Scientist: The target is a BrnT family toxin from an unclassified Mesorhizobium: MAWILRSHHSFDFANAAIRLDDSEDFGEDRLVAIGLIGTGVHVMVYVERRYAIRVISLRKATRQEITDYVENL

The starting nanobody, numbered sequentially, is: QVQLQESGGGLVQAGGSLRLSCTASGRTSSIATMGWFRQAPGKEREFVATVNWKRGTTDYADSVKGRFTISRDNAKNTVYLQMNSLKPEDTAVYYCAALVPRADIAEVEWNYWGQGTQVTVSS

Structure prediction before any mutation:
Amino acid sequence: MAWILRSHHSFDFANAAIRLDDSEDFGEDRLVAIGLIGTGVHVMVYVERRYAIRVISLRKATRQEITDYVENL
Amino acid sequence: QVQLQESGGGLVQAGGSLRLSCTASGRTSSIATMGWFRQAPGKEREFVATVNWKRGTTDYADSVKGRFTISRDNAKNTVYLQMNSLKPEDTAVYYCAALVPRADIAEVEWNYWGQGTQVTVSS
């Protein structure tokens, strides 16, 4: 399976910048992690639950987000 | 690929204390959360405690809150469960677990597990 050979790229939580998204959404708090998948900076929005993590969105970082990530390393 | 190894289980009298350890190895940079579960004979596996790896925030089952404390040592890739004021109903196999989100799966349940360590609390 070709995708398995490329699936070694997981999101690097150890080196991510993580913040709580405390917007006024009713329900669950969201987390925003900026970090690496392979060599690319990505932004993950997710929710932590007792039995799971639900990924709301995952996208490549914008140029400004990459700059901010590098400067806060 | 994450591997988890528990230690610290044993036999203890009611009211006593134990400290469990779980060391992660392999691709540990991808761990978002670690935690502890337990399974007593004839019962389903149940949540005990969790700690967010980077943020350090914690959650506990109501049955252990105030008696158990989860903590982490990120430099050693290790999570601990300090169990105080132990009761016979705490007797179970305790499992360490890790949650590693995947880019291609919207919701990921705990996907890495240790082999378990027995805790026996005698009255």
């Amino acid at each position: 399976m070709a995708w398995i050979l490329r699936s070694h790229h997981s999101f690097d939580f150890a080196n991510a910048a993580i913040r709580l998204d405390d917007s006024e959404d009713f329900g669950e708090d969201r987390l925003v992690a900026i970090g690496l998948i392979g060599t690319g900076v990505h932004v993950m929005v997710y929710v932590e639950r007792r039995y799971a993590i639900r990924v709301i969105s995952l996208r490549k970082a914008t140029r400004q987000e990459i700059t901010d990530y590098v400067e806060n390393l | 690929q994450v591997q988890l190894q528990e230690s610290g289980g044993g036999l203890v009298q009611a009211g006593g204390s134990l400290r469990l350890s779980c060391t992660a190895s392999g691709r540990t940079s991808s761990i978002a959360t670690m935690g502890w579960f337990r399974q007593a004979p004839g019962k389903e596996r149940e949540f005990v405690a969790t700690v967010n790896w980077k943020r350090g925030t914690t959650d506990y089952a109501d049955s252990v809150k105030g008696r158990f404390t989860i903590s982490r040592d990120n430099a050693k890739n290790t999570v601990y469960l300090q169990m105080n004021s132990l009761k016979p109903e705490d007797t179970a196999v305790y499992y360490c677990a890790a949650l590693v989100p995947r880019a291609d799966i919207a919701e990921v349940e705990w996907n890495y597990w240790g082999q378990g360590t027995q805790v026996t609390v005698s009255s």

Colleague: All the structures and binding outcomes here are computed, not measured.

Scientist: Is the binder substitution S30G beneficial, detrimental or neutral?

Colleague: Neutral, by prediction. Serine and glycine at this CDR1 position both just graze target S10, F11 and F13, so the hydroxyl probably adds little. The starting design remains the parent.

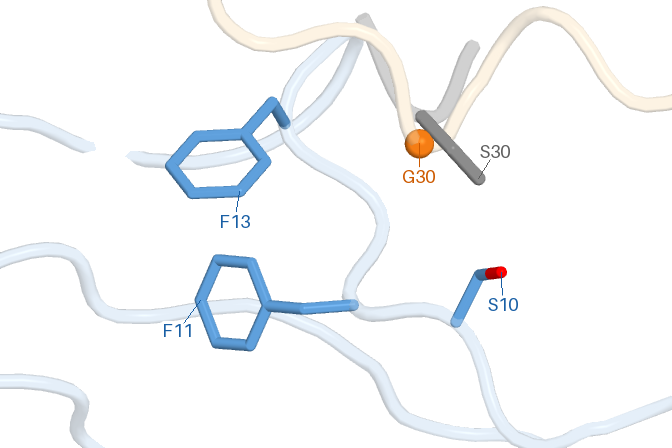
S30G beside target S10, F11 and F13, with the old side chain gray, the new one orange and target residues blue. In every panel, a dashed line is a polar contact in that particular model; the discussion ignores those that don't recur across predictions.

Scientist: Verdict on S29T with R55N?

Colleague: Predicted to be detrimental. In the parent, S29 makes backbone hydrogen bonds with target F13 and A14, while R55 in CDR2 rests against target I18 and L31 and forms a salt bridge with E48. Shorter, uncharged asparagine may forfeit that, but the mutant cannot be placed reliably, and either substitution could be responsible.

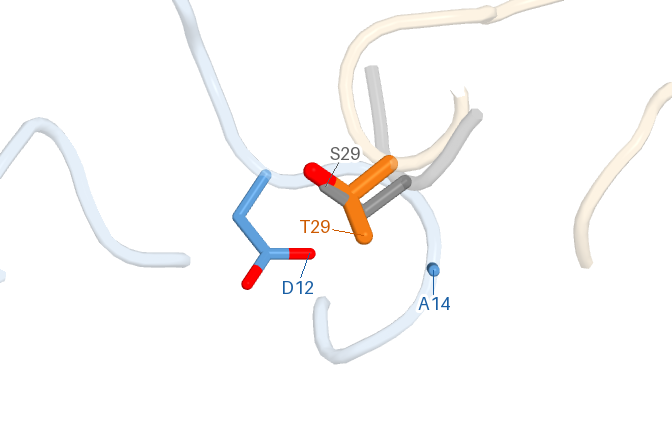
S29T near target D12 and A14.

Scientist: If we swap in V108F, does the binder hold on any differently?

Colleague: Yes, its predicted hold is far weaker. V108 in CDR3 pairs its backbone with the target strand at I53. The mutant's placement is uncertain, but a bulky ring might disrupt that close pairing.

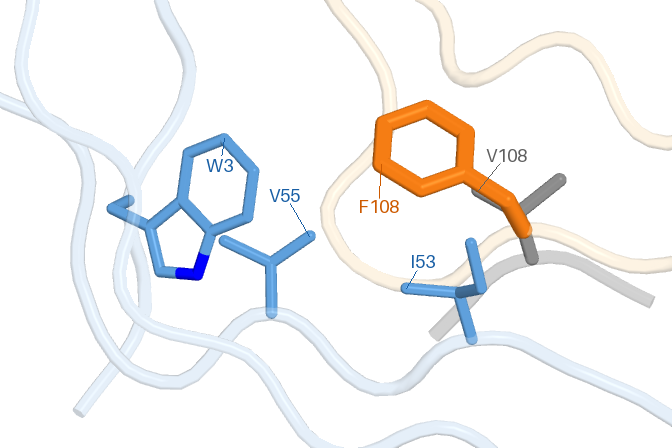
V108F near target W3, I53 and V55.

Scientist: Does A32V with L99I outperform the parent?

Colleague: No, they are predicted to perform alike. V32 keeps target F13 and reaches I53, while I99, like leucine, lies against target A52 and I53. Binder S30 gains a hydrogen bond to target F11, but binder P101 loses target I53. These modest changes may cancel.

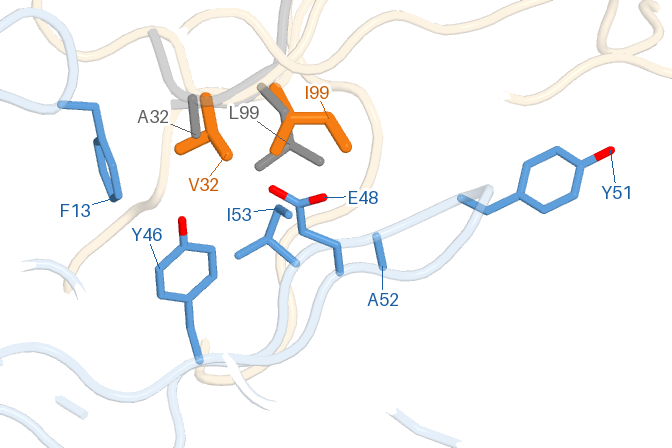
A32V and L99I among target F13, A52 and I53.

Scientist: Which label fits A32M with A106L?

Colleague: Detrimental, in the model. Binder A32 sits against target F13, and A106 pairs its backbone with target V55. Larger side chains might crowd either spot, though there is no dependable mutant structure to show it.

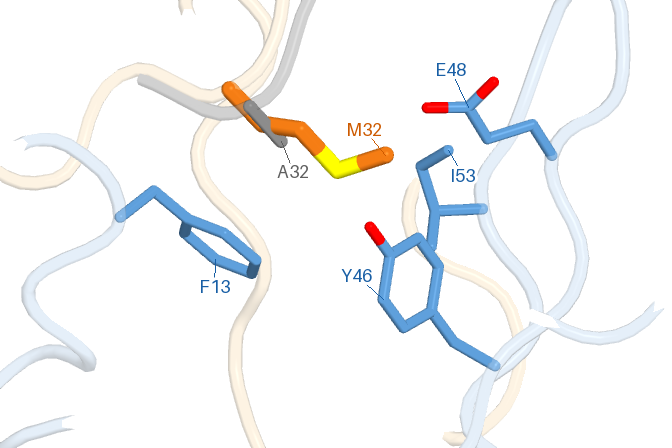
A32M near target F13, Y46, E48 and I53.

Scientist: And the verdict on N52S, A106T and E107Q?

Colleague: Computed as neutral. S52 still hydrogen-bonds to target E48, and T106 keeps the pairing with target V55. Q107 replaces a salt bridge to target R49 with a hydrogen bond and slips off R54, while binder R27 loses its bond to target H8. The charge at 107 seems dispensable.

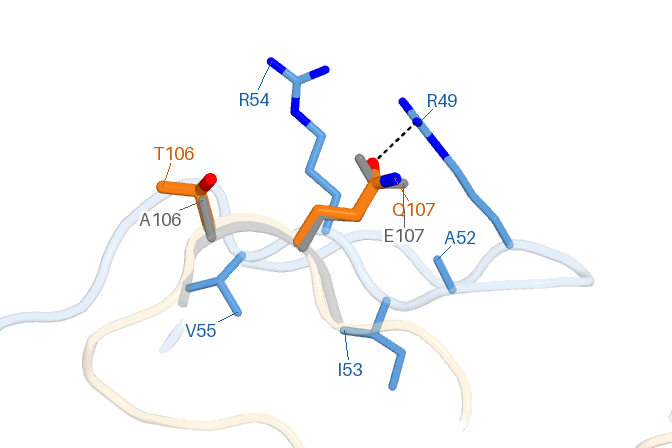
E107Q and A106T beside target R49, A52, R54 and V55.

Scientist: Do A32V and K54D change the binder's hold?

Colleague: Yes, it is expected to loosen. K54 in CDR2 bonds to the target backbone at A14 and A16 and leans on I18. Since A32V is tolerated alongside L99I, suspicion falls on the short, negative aspartate, although the mutant's position is unresolved.

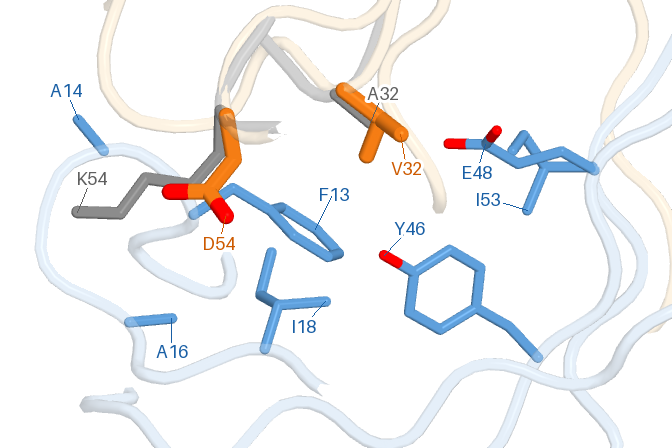
K54D and A32V near target F13, A14, A16 and I18.

Scientist: Does W53S outperform the parent?

Colleague: Yes, it is predicted to bind better and becomes the parent. The CDR2 tryptophan has no consistent target contact, and serine only brushes target F13. Shedding bulk may help the loop settle, but the contacts don't explain the gain.

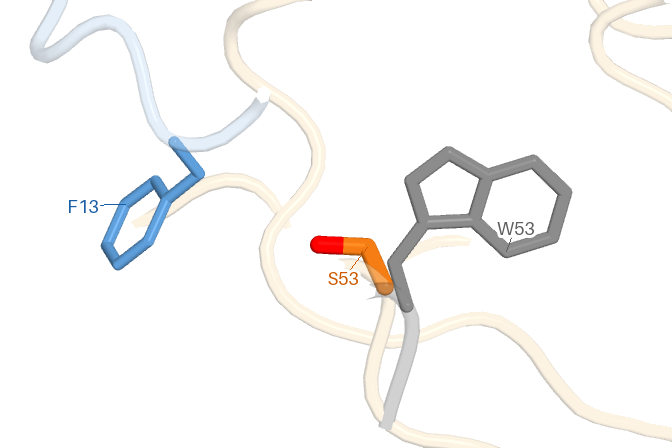
W53S beside target F13.

Scientist: How would you label I31V, R55Y and E109M together?

Colleague: Detrimental to predicted binding. Binder positions 31 and 109 stay marginal. R55 lies against target I18 and L31, whereas tyrosine touches target L20 and bonds to its backbone. That may be a poor trade, though no mutant isolates it.

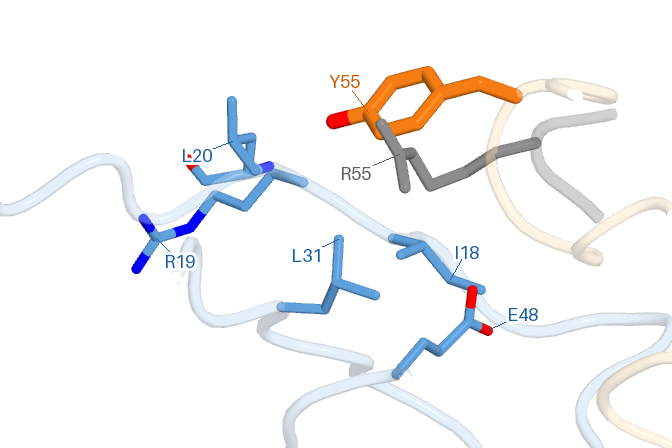
R55Y near target I18, L20 and L31.

Scientist: Verdict on T33R with K54L?

Colleague: Predicted beneficial, and both carry forward. T33 in CDR1 hydrogen-bonds to target E48; the longer, positive arginine forms a salt bridge there, touches target I53 and bonds to the backbone of R49. L54 exchanges lysine's hydrogen bonds for packing against target R19 and L31. Binder S53 also takes over from N52 in bonding target E48, and binder R55 loses its packing. Either substitution could drive the gain.

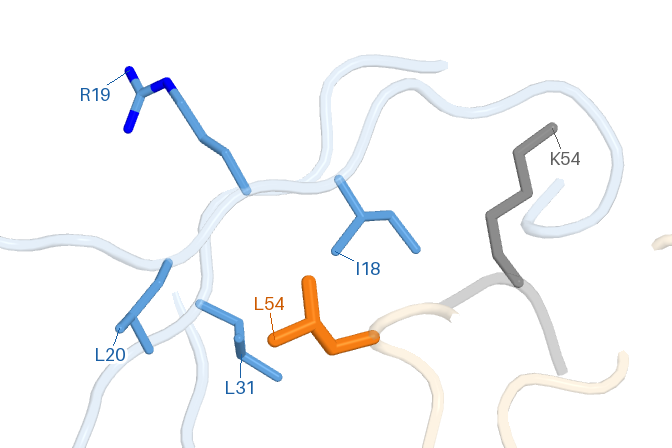
K54L near target I18, R19 and L31, with the old binder overlaid on the new pose.

Scientist: With L99T, P101I and A103D, does it hold on differently?

Colleague: Yes, the modelled hold improves, making this the parent. I101 extends proline's contacts with target F13 and I53 to M44 and V55. It also forms a backbone bond with target F11, perhaps helped by the amide hydrogen that proline lacks. D103, unlike alanine, pairs with the backbone of target H9 and touches I37, while T99 keeps target I53 but loses A52. Together, these CDR3 gains apparently outweigh the lost salt bridges of binder R33 and E107.

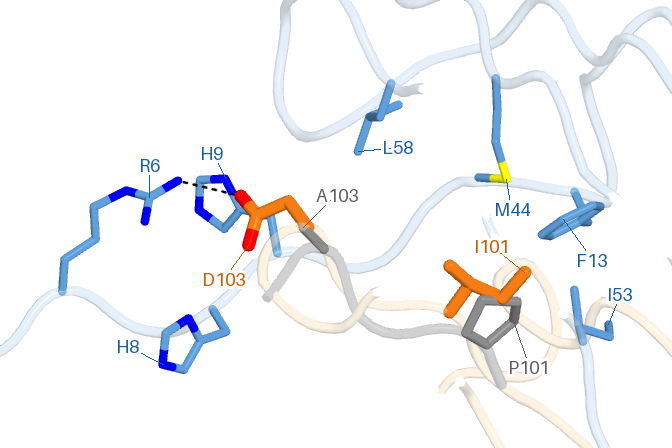
P101I and A103D among target H9, F13, M44 and I53.

Scientist: Does the S30R, S53N, A106G mutant beat that parent?

Colleague: No, it is predicted to fall far short, with no trustworthy placement. In the parent, S53 touches target F13 and hydrogen-bonds to Y46 and E48, a niche asparagine may overfill. Arginine at the marginal position 30, or flexible glycine opposite target V55, could also contribute.

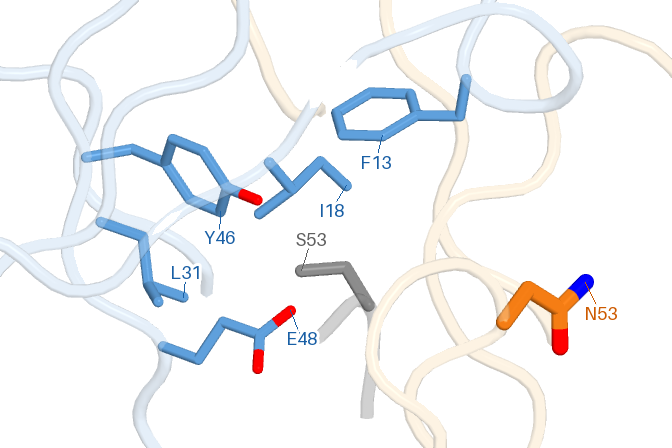
S53N near target F13, Y46 and E48, with the mutant overlaid on the parent's pose.

Scientist: Choose a label for R33S with R102T.

Colleague: Strongly detrimental, by prediction. R33 bonds to the target backbone at R49 and A52 and presses on I53; serine merely skims I53. T102 gives up arginine's contact with target H8, and binder F47 loses its backbone bond to target Y51. Both replacements are probably too short, despite some new contacts elsewhere.

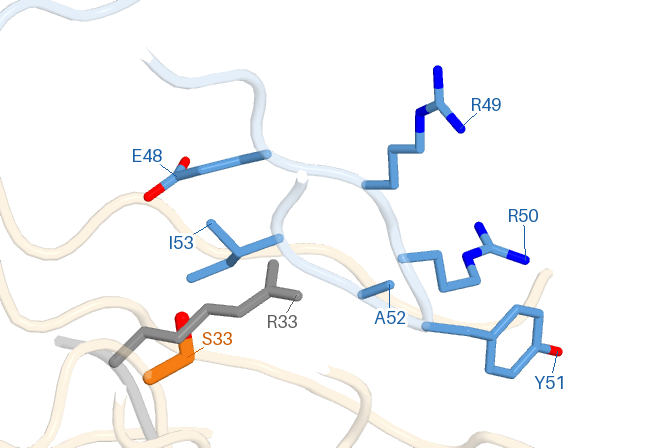
R33S beside target R49, A52 and I53.

Scientist: Your verdict on L54A with I105Y?

Colleague: Modelled as detrimental. A54 keeps target I18 but loses L31, and binder S53 loses target F13 and Y46. Position 105 hardly meets target V55 either way, so reduced CDR2 packing is the likelier cause.

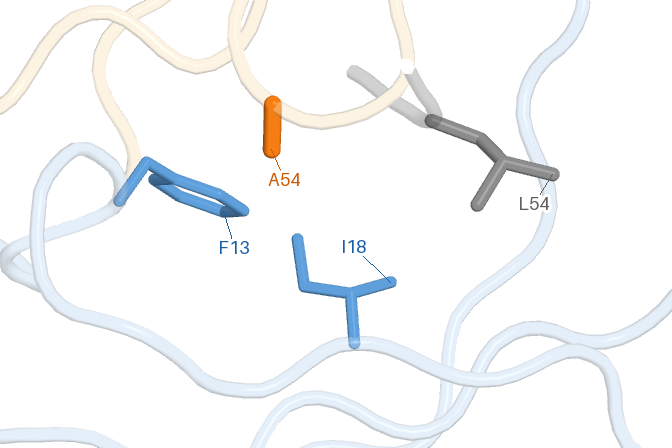
L54A near target F13 and I18, with the old binder overlaid on the new pose.

Scientist: Do I101V, D103V and A106G alter the hold?

Colleague: Not really; predicted binding is similar, so the parent stays. The smaller V101 loses target I53 and V55. V103 drops the bond to target H9 but adds packing against R6, S7 and L58, possibly compensating. G106 still pairs with target V55.

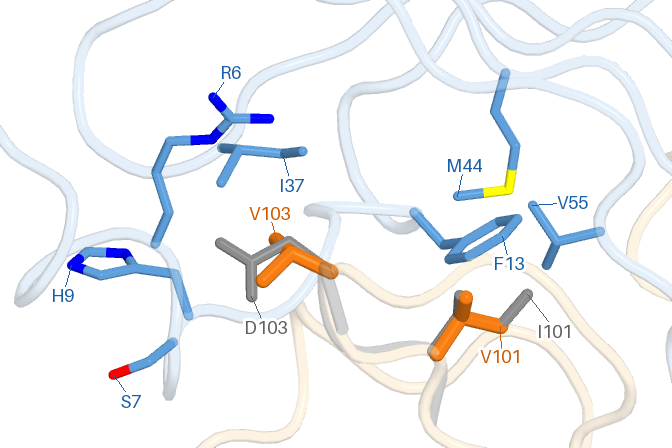
I101V and D103V among target R6, S7, F13, I37 and M44.

Scientist: Does S53V with A106Q and W110F outperform the parent?

Colleague: No, it is predicted to underperform. Valine lacks serine's hydroxyl, and position 53 loses target F13, Y46 and E48. W110 bonds to the backbone of target R50 and lies against Y51, whereas phenylalanine, without the ring NH, scarcely reaches either. Q106 retains its backbone pairing, so the other two substitutions look more responsible.

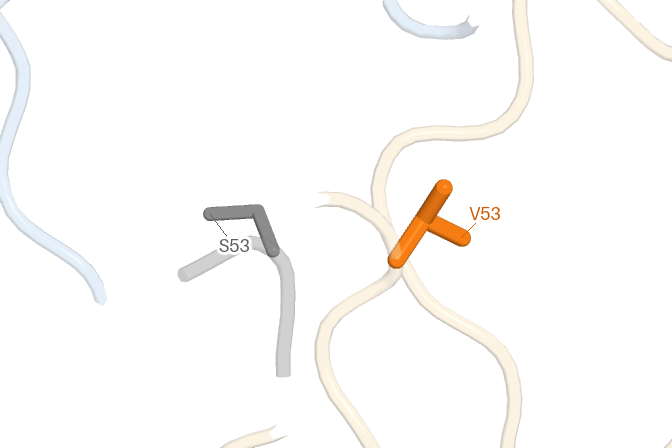
S53V with the old binder overlaid on the new pose and no target residue close enough to draw.

Scientist: Which design is best overall?

Colleague: The one carrying T33R, W53S, K54L, L99T, P101I and A103D, which has a confidently modelled interface and is predicted to bind far better than the start: QVQLQESGGGLVQAGGSLRLSCTASGRTSSIARMGWFRQAPGKEREFVATVNSLRGTTDYADSVKGRFTISRDNAKNTVYLQMNSLKPEDTAVYYCAATVIRDDIAEVEWNYWGQGTQVTVSS

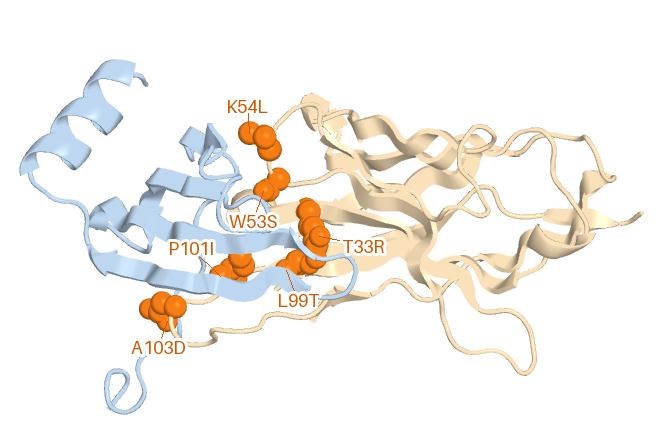
The final complex, with the target pale blue, the binder pale orange and side chains that differ from the start as orange spheres.

Scientist: So what does this target want from a binder?

Colleague: The predictions favor backbone pairing through CDR3, with binder 101, 103, 106 and 108 meeting target F11, H9, V55 and I53, respectively. They favor a branched hydrophobic side chain at 101, arginine's reach at 33, a small hydroxyl-bearing residue at 53 and leucine's bulk at 54, though most of this comes from combined substitutions. Binder F37, F47 and W110 supply aromatic packing against target Y51, and binder D59 complements target R50. Position 106 keeps its pairing with several side chains.

The clearest thing to avoid is phenylalanine at binder 108. The predictions also lean against enlarging 53, shortening 33, placing aspartate or alanine at 54, and removing tryptophan from 110.